Designing a minibinder for a Shewanella Trp operon repressor homolog

The surface our binder covers on this Trp operon repressor homolog from Shewanella is mostly helical, with hydrophobic side chains among charged ones and a loop at the C-terminal tail. The binder has 94 residues and meets it mainly through its third and fourth helices. Every structure and outcome here is computed, and none is measured at the bench.

Target sequence: MKANWDSVVEKILIHSNEKELSVLMALLLTEDERAAIAGRMKVFQLLLDSELSQRQIASEYQVSIATITRCSNYLKNMSTEHRERVRQILCHQSL

Starting binder: DPEKEFIEKLRSSDSVFEMVKIVAQFSKENGASIELLEEAAKIVRPHIKKEFREFMEEIGDDEEGRILAIIILFSFAQPIRKLAKMIEKAAKNQ

Predicted complex (target, then binder):
Amino acid sequence: MKANWDSVVEKILIHSNEKELSVLMALLLTEDERAAIAGRMKVFQLLLDSELSQRQIASEYQVSIATITRCSNYLKNMSTEHRERVRQILCHQSL
Amino acid sequence: DPEKEFIEKLRSSDSVFEMVKIVAQFSKENGASIELLEEAAKIVRPHIKKEFREFMEEIGDDEEGRILAIIILFSFAQPIRKLAKMIEKAAKNQ
Repeated sequence: MKANWDSVVEKILIHSNEKELSVLMALLLTEDERAAIAGRMKVFQLLLDSELSQRQIASEYQVSIATITRCSNYLKNMSTEHRERVRQILCHQSL
Repeated sequence: DPEKEFIEKLRSSDSVFEMVKIVAQFSKENGASIELLEEAAKIVRPHIKKEFREFMEEIGDDEEGRILAIIILFSFAQPIRKLAKMIEKAAKNQ
């Protein structure tokens, strides 16, 4: 079953300030899930915009090689256009 | 006419993050009325659902795909908040 994200998108659009978004994240996600998201976000950022090897990422950020490999394969399977959009979203934060 | 060029540039963009950067740059260089910023917001806000849907067409339904989708989705709060702050600031200056 493909997830229906429309209602989640609408709630995020309504509750976009930091305080309300933090409350929404705390309601929707467990602490472990939030930690996994934060860790994966860092791995994605490093794979997209750093010169560190996967082994260096694993050692420096205490992330398993298996996790890094899954993230890397995921990015490789994206179209070049969407991979660049993800890079812009995750790695270029100045708005 | 710089405002017409601004709106045309905004309508031609495919990325919500790029759109908000265009608005911020124009406002910094030229100033922007509340009316112009609200017009820009009407262009930007519908694109969030469209852009997210386009990502979801490529993102798989496995654990890594769901995590990436959540990261992207929450990241869209940043441009929404930036627009809201620009409008709020313009309202206070009037």

Residues belong to the binder unless they are called the target's.

1. Is G60E with I67S an upgrade on the starting design? Result: Yes, a predicted upgrade, and it becomes the current lead. On helix 4, S67 stays against target I37 and R40, as isoleucine does, and adds a hydrogen bond to that arginine. Loop position 60 keeps its backbone hydrogen bond to target Y74. A hydroxyl may suit the arginine better than a hydrocarbon, though we cannot separate the two substitutions.

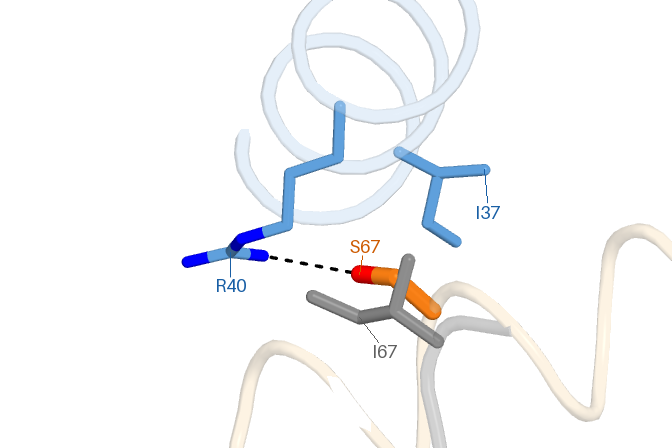
I67S, with the old side chain in gray, the new one in orange, and target I37 and R40 in blue. Each close-up shows one of several predicted models, with close polar atoms joined by dashes; the text goes by what most predictions agree on, which may be fewer bonds.

2. What happens to binding when the binder carries K49F and K82R? Result: Predicted binding deteriorates sharply. In the current lead, K49 on helix 3 forms a salt bridge with target E10, and K82 hydrogen-bonds to the backbone of target L95. The candidate cannot be placed reliably on the target. Arginine preserves a positive charge and phenylalanine does not, so position 49 is the likelier culprit.

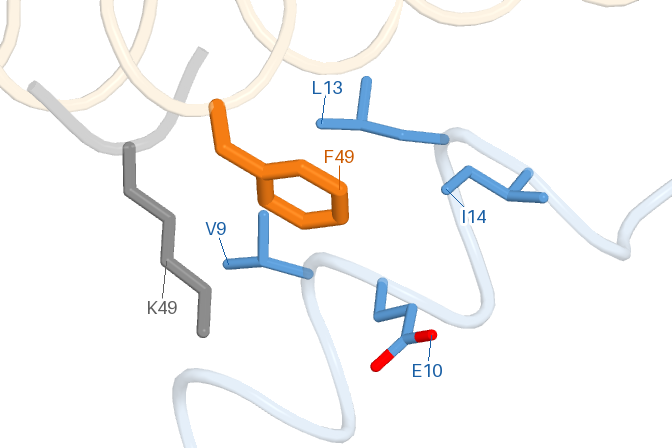
K49F beside target V9, E10, L13 and I14.

3. What verdict describes the binding consequence of E58I with A77S? Result: Decline, as modelled. I58 still touches target M78 and H82 but loses glutamate's hydrogen bonds to target S79 and H82. A77 rests against target S16 and L21, whereas serine only grazes the leucine. A branched hydrocarbon beside polar groups and a hydroxyl beside leucine may both be mismatches.

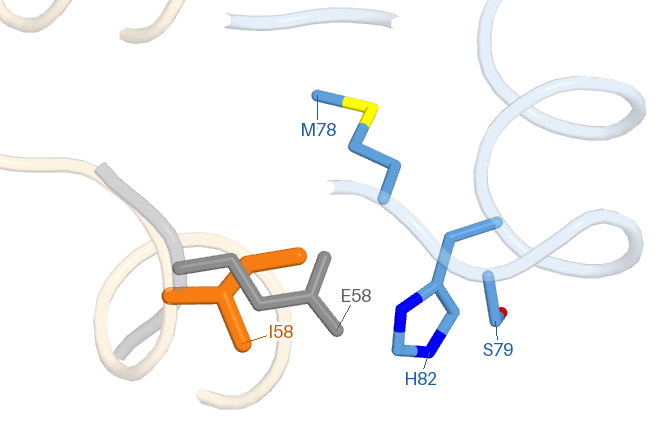
E58I beside target M78, S79 and H82.

4. Does a candidate with F17V, R45F, E64Q and Q78L bind less or more avidly than the current lead? Result: Far less avidly, by prediction. No trustworthy complex emerges, so we reason from the old contacts. E64 forms salt bridges with target R40 and R70, which neutral glutamine cannot do, and F17 covers target I89 and L95, which valine may not reach. The other substitutions could disturb contacts with target L13 and L95.

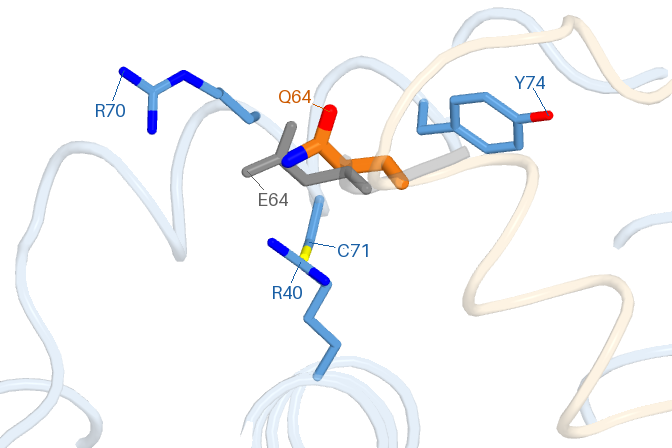
E64Q among target R40, R70, C71 and Y74.

5. What is your call on M56P, E64D, F74N and R81Y: keep, cut or indifferent? Result: Cut; computed binding worsens greatly, leaving the binder's placement uncertain. M56 lies against target W5, and proline there probably distorts helix 3. Asparagine puts a polar group where F74 meets target I12, L21 and M25, while aspartate shortens the reach toward target R40 and R70. Any of the substitutions could contribute.

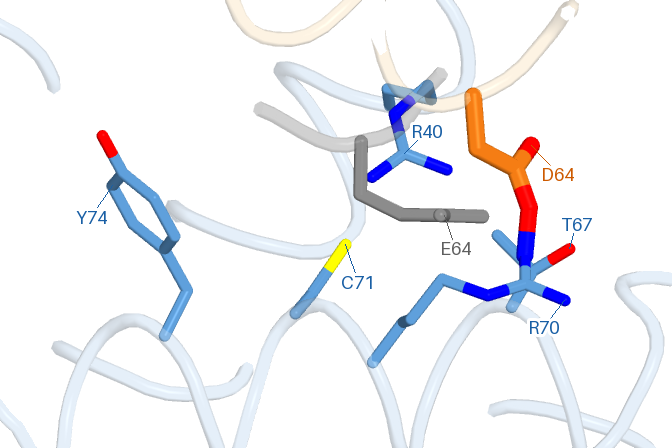
E64D near target R40, R70 and Y74.

6. Is K21R with E54F an upgrade? Result: Yes, a modelled upgrade, and both are carried forward. E54 only brushes target H82, but F54 lies along target E81, H82 and R85, its backbone hydrogen-bonding to the histidine. R21 trades contact with target L95 for a hydrogen bond to the backbone of target S94. The ring plausibly helps by covering more surface and removing a negative charge near target E81, but R21 may share the credit.

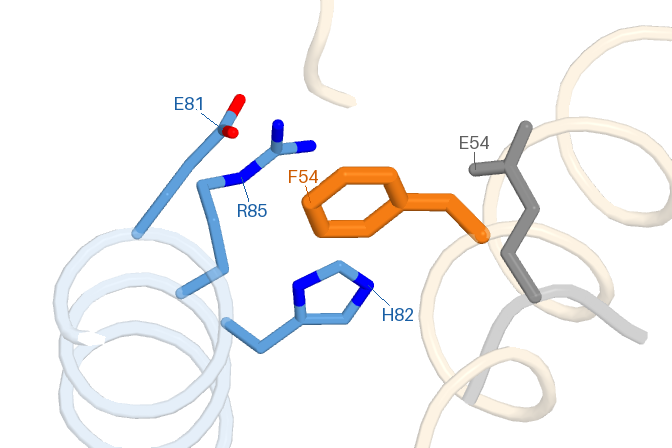
E54F beside target E81, H82 and R85.

7. What happens to binding with I72L and Q78M? Result: It is expected to deteriorate. Leucine at 72 meets target I89 just as isoleucine does, and position 78 shifts from target L95 to target Q93. Elsewhere, L68 leaves target L90 for target M78. These modest exchanges do not clearly explain the decline.

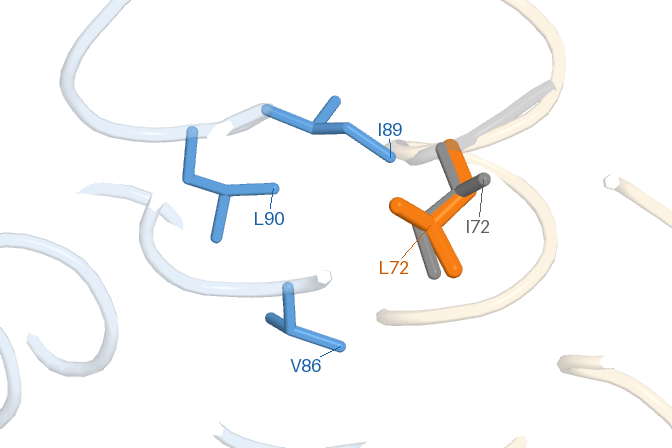
I72L beside target V86, I89 and L90.

8. What follows from E60W, D61R, I71P and F74M? Result: Decline, and the predicted drop is steep. There is no dependable bound structure to inspect. In the current lead, I71 contacts target I37, M41 and L90, and F74 contacts target I12, L21 and M25. Proline lacks the backbone hydrogen a helix needs, so it may disrupt both patches, although three other substitutions come with it.

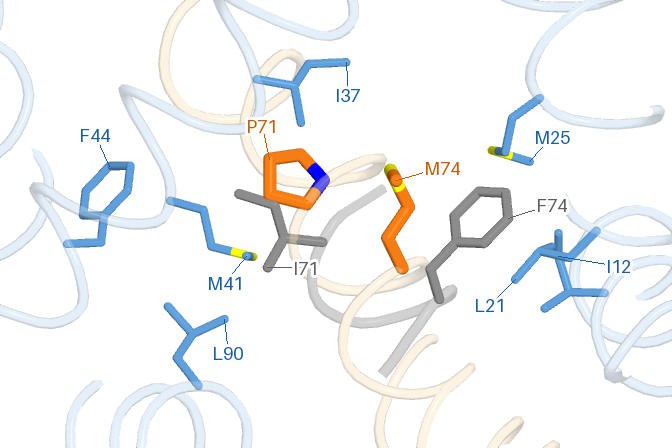
I71P and F74M with target I12, L21, M25, I37, M41, F44 and L90.

9. Does the candidate with F55L, E57K, E58G and I71A bind less or more avidly? Result: About equally avidly in the prediction, so the current lead stays. L55 retains phenylalanine's contacts with target R85, V86 and I89 and adds a backbone hydrogen bond to target H82. K57 and G58 give up hydrogen bonds to target H82 and S79, and A71 keeps only target M41. Gains elsewhere, including a hydrogen bond from D62 to target Y74, may offset those losses.

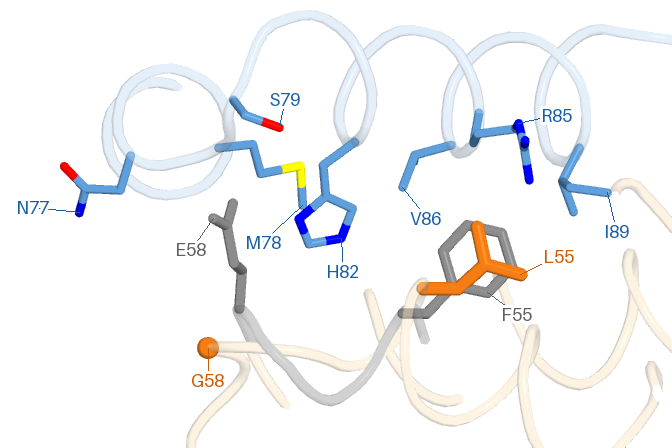
F55L and E58G near target M78, S79, H82, R85, V86 and I89.

10. Keep, cut or indifferent for E58G, F74L and R81V? Result: Cut; modelled binding is much worse. F74 spans target I12, L21 and M25, but leucine reaches only the methionine. G58 loses the contacts around target S79, while position 81 still meets target N17. Since E58G also appears in the level candidate 9, suspicion falls on the missing aromatic ring, without proof.

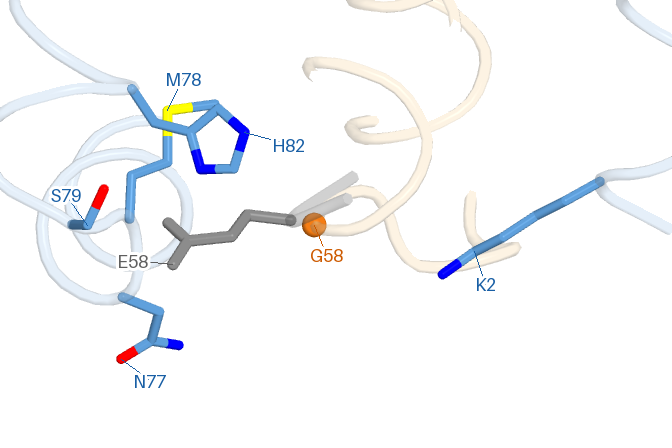
E58G near target M78, S79 and H82.

11. Is the combination of K49V, F54T and F74I an upgrade? Result: No, a large predicted downgrade, with no convincing fit to the target. Valine cannot maintain the salt bridge to target E10, threonine removes the ring beside target H82, and isoleucine removes the ring beside target L21. All three also branch near the backbone, which may sit poorly in these helices.

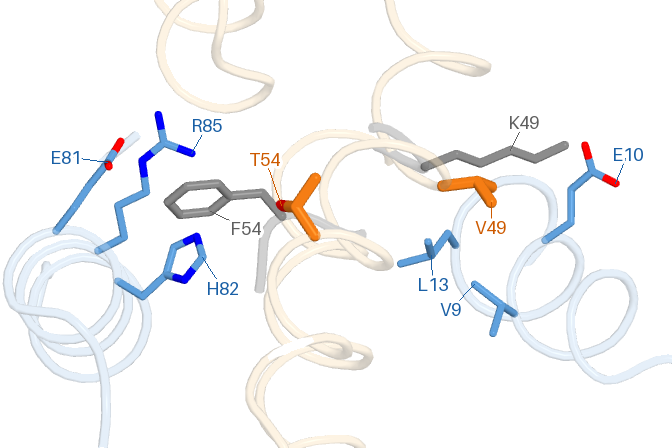
F54T and K49V with target V9, E10, L13, E81, H82 and R85.

12. What happens to binding with S15D, A41Q, F55L and S75F? Result: Predicted binding improves, and this becomes the current lead. S15 hardly reaches target R85, whereas D15 forms a salt bridge with it. F75 extends serine's contact with target I89 to target L90 as well. L55 keeps only target R85, and position 41 has no lasting contact before or after. The new charge pair and added hydrophobic cover seem the likeliest contributors.

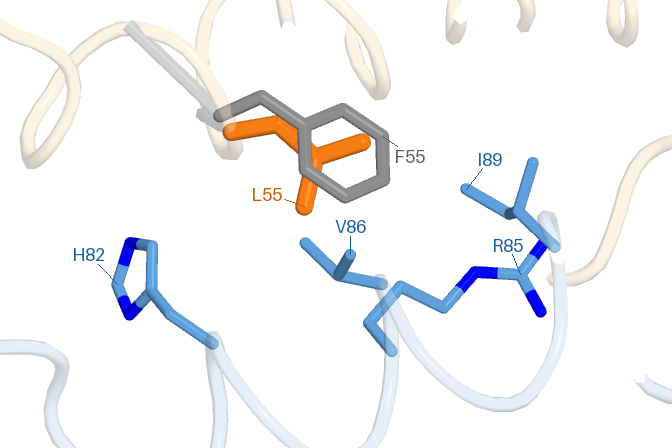
F55L beside target H82, R85, V86 and I89.

13. Which word sums up R11K, R45K and R81V? Result: Improvement, as computed, and all three are carried forward. R45 only skims target I14, but K45 rests on target L13 and hydrogen-bonds to its backbone. V81 gives up arginine's salt bridge with target E18 and lies against target N17 and E18. Position 11 stays off the interface. Closer fit may outweigh the lost charge pair, especially as F52 and M56 regain target W5.

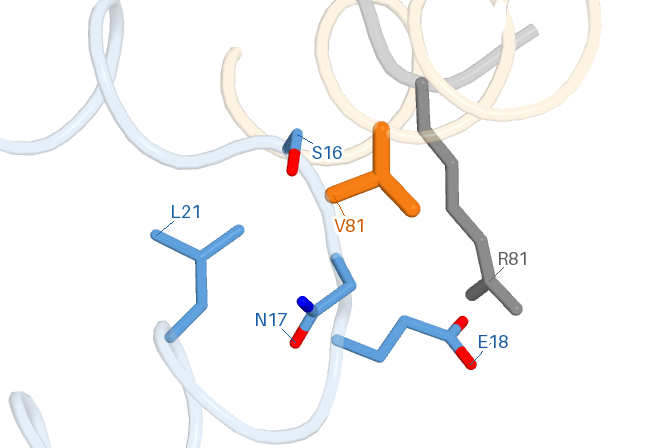
R81V beside target S16, N17, E18 and L21.

14. With K49M and E58I, does the binder hold the target less or more avidly? Result: Less avidly, the prediction says. M49 touches target E10, L13 and I14 but cannot replace lysine's salt bridge. I58 keeps target H82 while losing target M78 and the hydrogen bonds to target S79. The bridge from D15 to target R85 also disappears. Added hydrocarbon apparently fails to repay these polar losses.

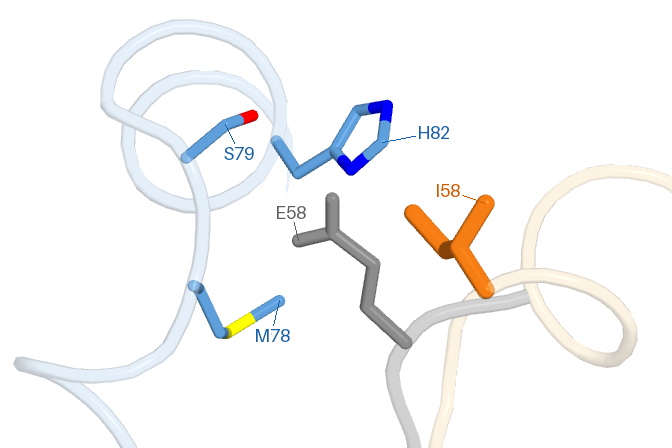
E58I with target M78, S79 and H82.

15. What is your call on I71W with K85N? Result: Cut; expected binding worsens severely. I71 fits among target I37, M41, F44 and L90, and tryptophan retains only target M41 and L90. F17, V20 and R21 also lose contacts with the target's tail. Position 85 scarcely meets target E18 in either form, so the likelier cause is an oversized ring shifting the binder.

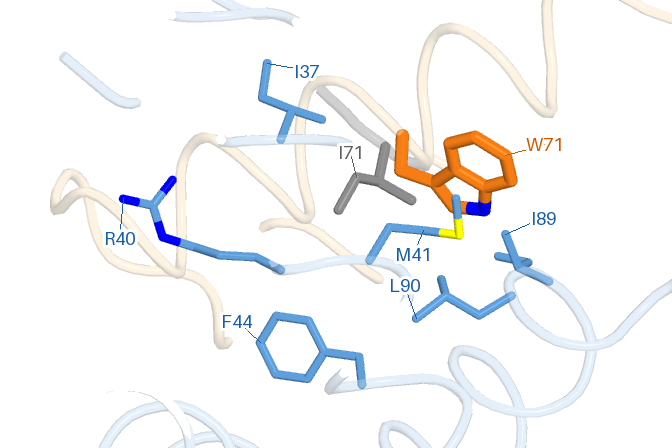
I71W among target I37, M41, F44 and L90.

16. Do K49E, E64G, I71V and K85E make an upgrade? Result: No, a major computed downgrade, and the bound arrangement is unresolved. E49 would face target E10 with a like charge, and glycine removes the salt bridge from E64 to target R70 while probably loosening helix 4. Valine trims position 71, but candidate 9 tolerates even alanine there, which points toward the charge changes.

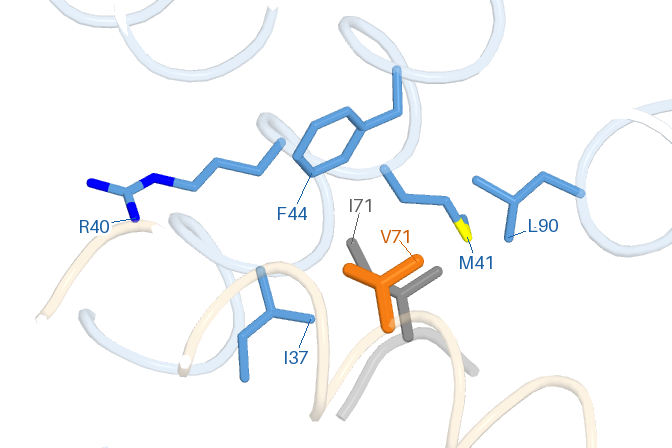
I71V among target I37, R40, M41, F44 and L90.

17. What happens to binding with V20A and K82E? Result: Predicted binding stays about level, and the current lead is retained. V20 and K82 both touch target L95; alanine nearly loses it, and glutamate finds no steady partner. Q78 picks up that leucine instead, which may explain why the losses cost so little.

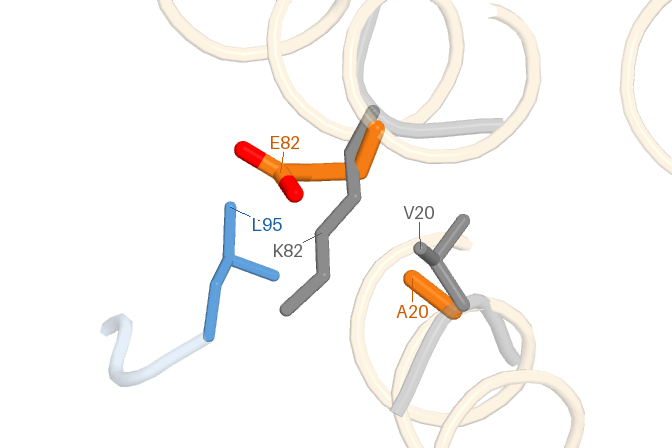
V20A and K82E near target L95.

The best design overall is candidate 13, predicted to bind far better than the start. It carries R11K, S15D, K21R, A41Q, R45K, E54F, F55L, G60E, I67S, S75F and R81V.

Final binder: DPEKEFIEKLKSSDDVFEMVRIVAQFSKENGASIELLEEAQKIVKPHIKKEFRFLMEEIEDDEEGRSLAIIILFFFAQPIVKLAKMIEKAAKNQ

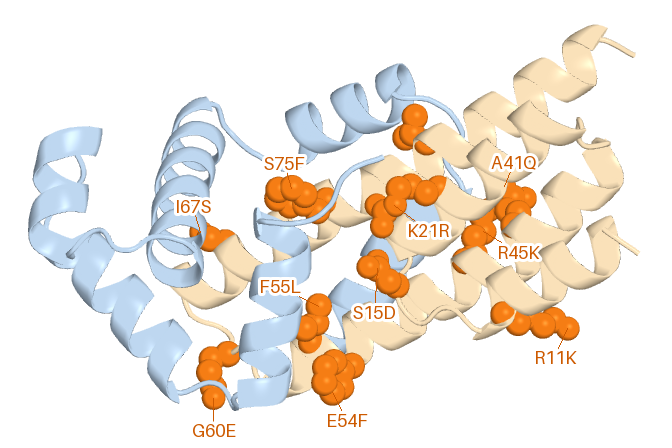
The whole final complex, with the target in pale blue, the binder in pale orange and side chains that differ from the start as orange spheres.

So what does this target want from a binder? Every candidate changes several residues, so each positional lesson is an inference. The predictions favor a hydrophobic center: F52, M56 and L73 against target W5, I71 among target I37, M41 and F44, and aromatic rings at 54 and 75 against target H82 and I89, respectively. They also favor keeping F74. Every candidate replacing it fares much worse, although it is not among the final design's steady contacts.

Around that center, the predictions favor matched charges, with K49 facing target E10, E64 facing target R70 and D15 facing target R85. They favor hydrogen-bonding side chains too: S67 for target R40, and K45 and R21 for the backbone of target L13 and S94. Leucine serves at 55, and the contacts from 20 and 82 look negotiable. The predictions disfavor proline within the interface helices, tryptophan at 71, isoleucine at 58, loss of the positive charge at 49, and a shorter or neutral side chain at 64.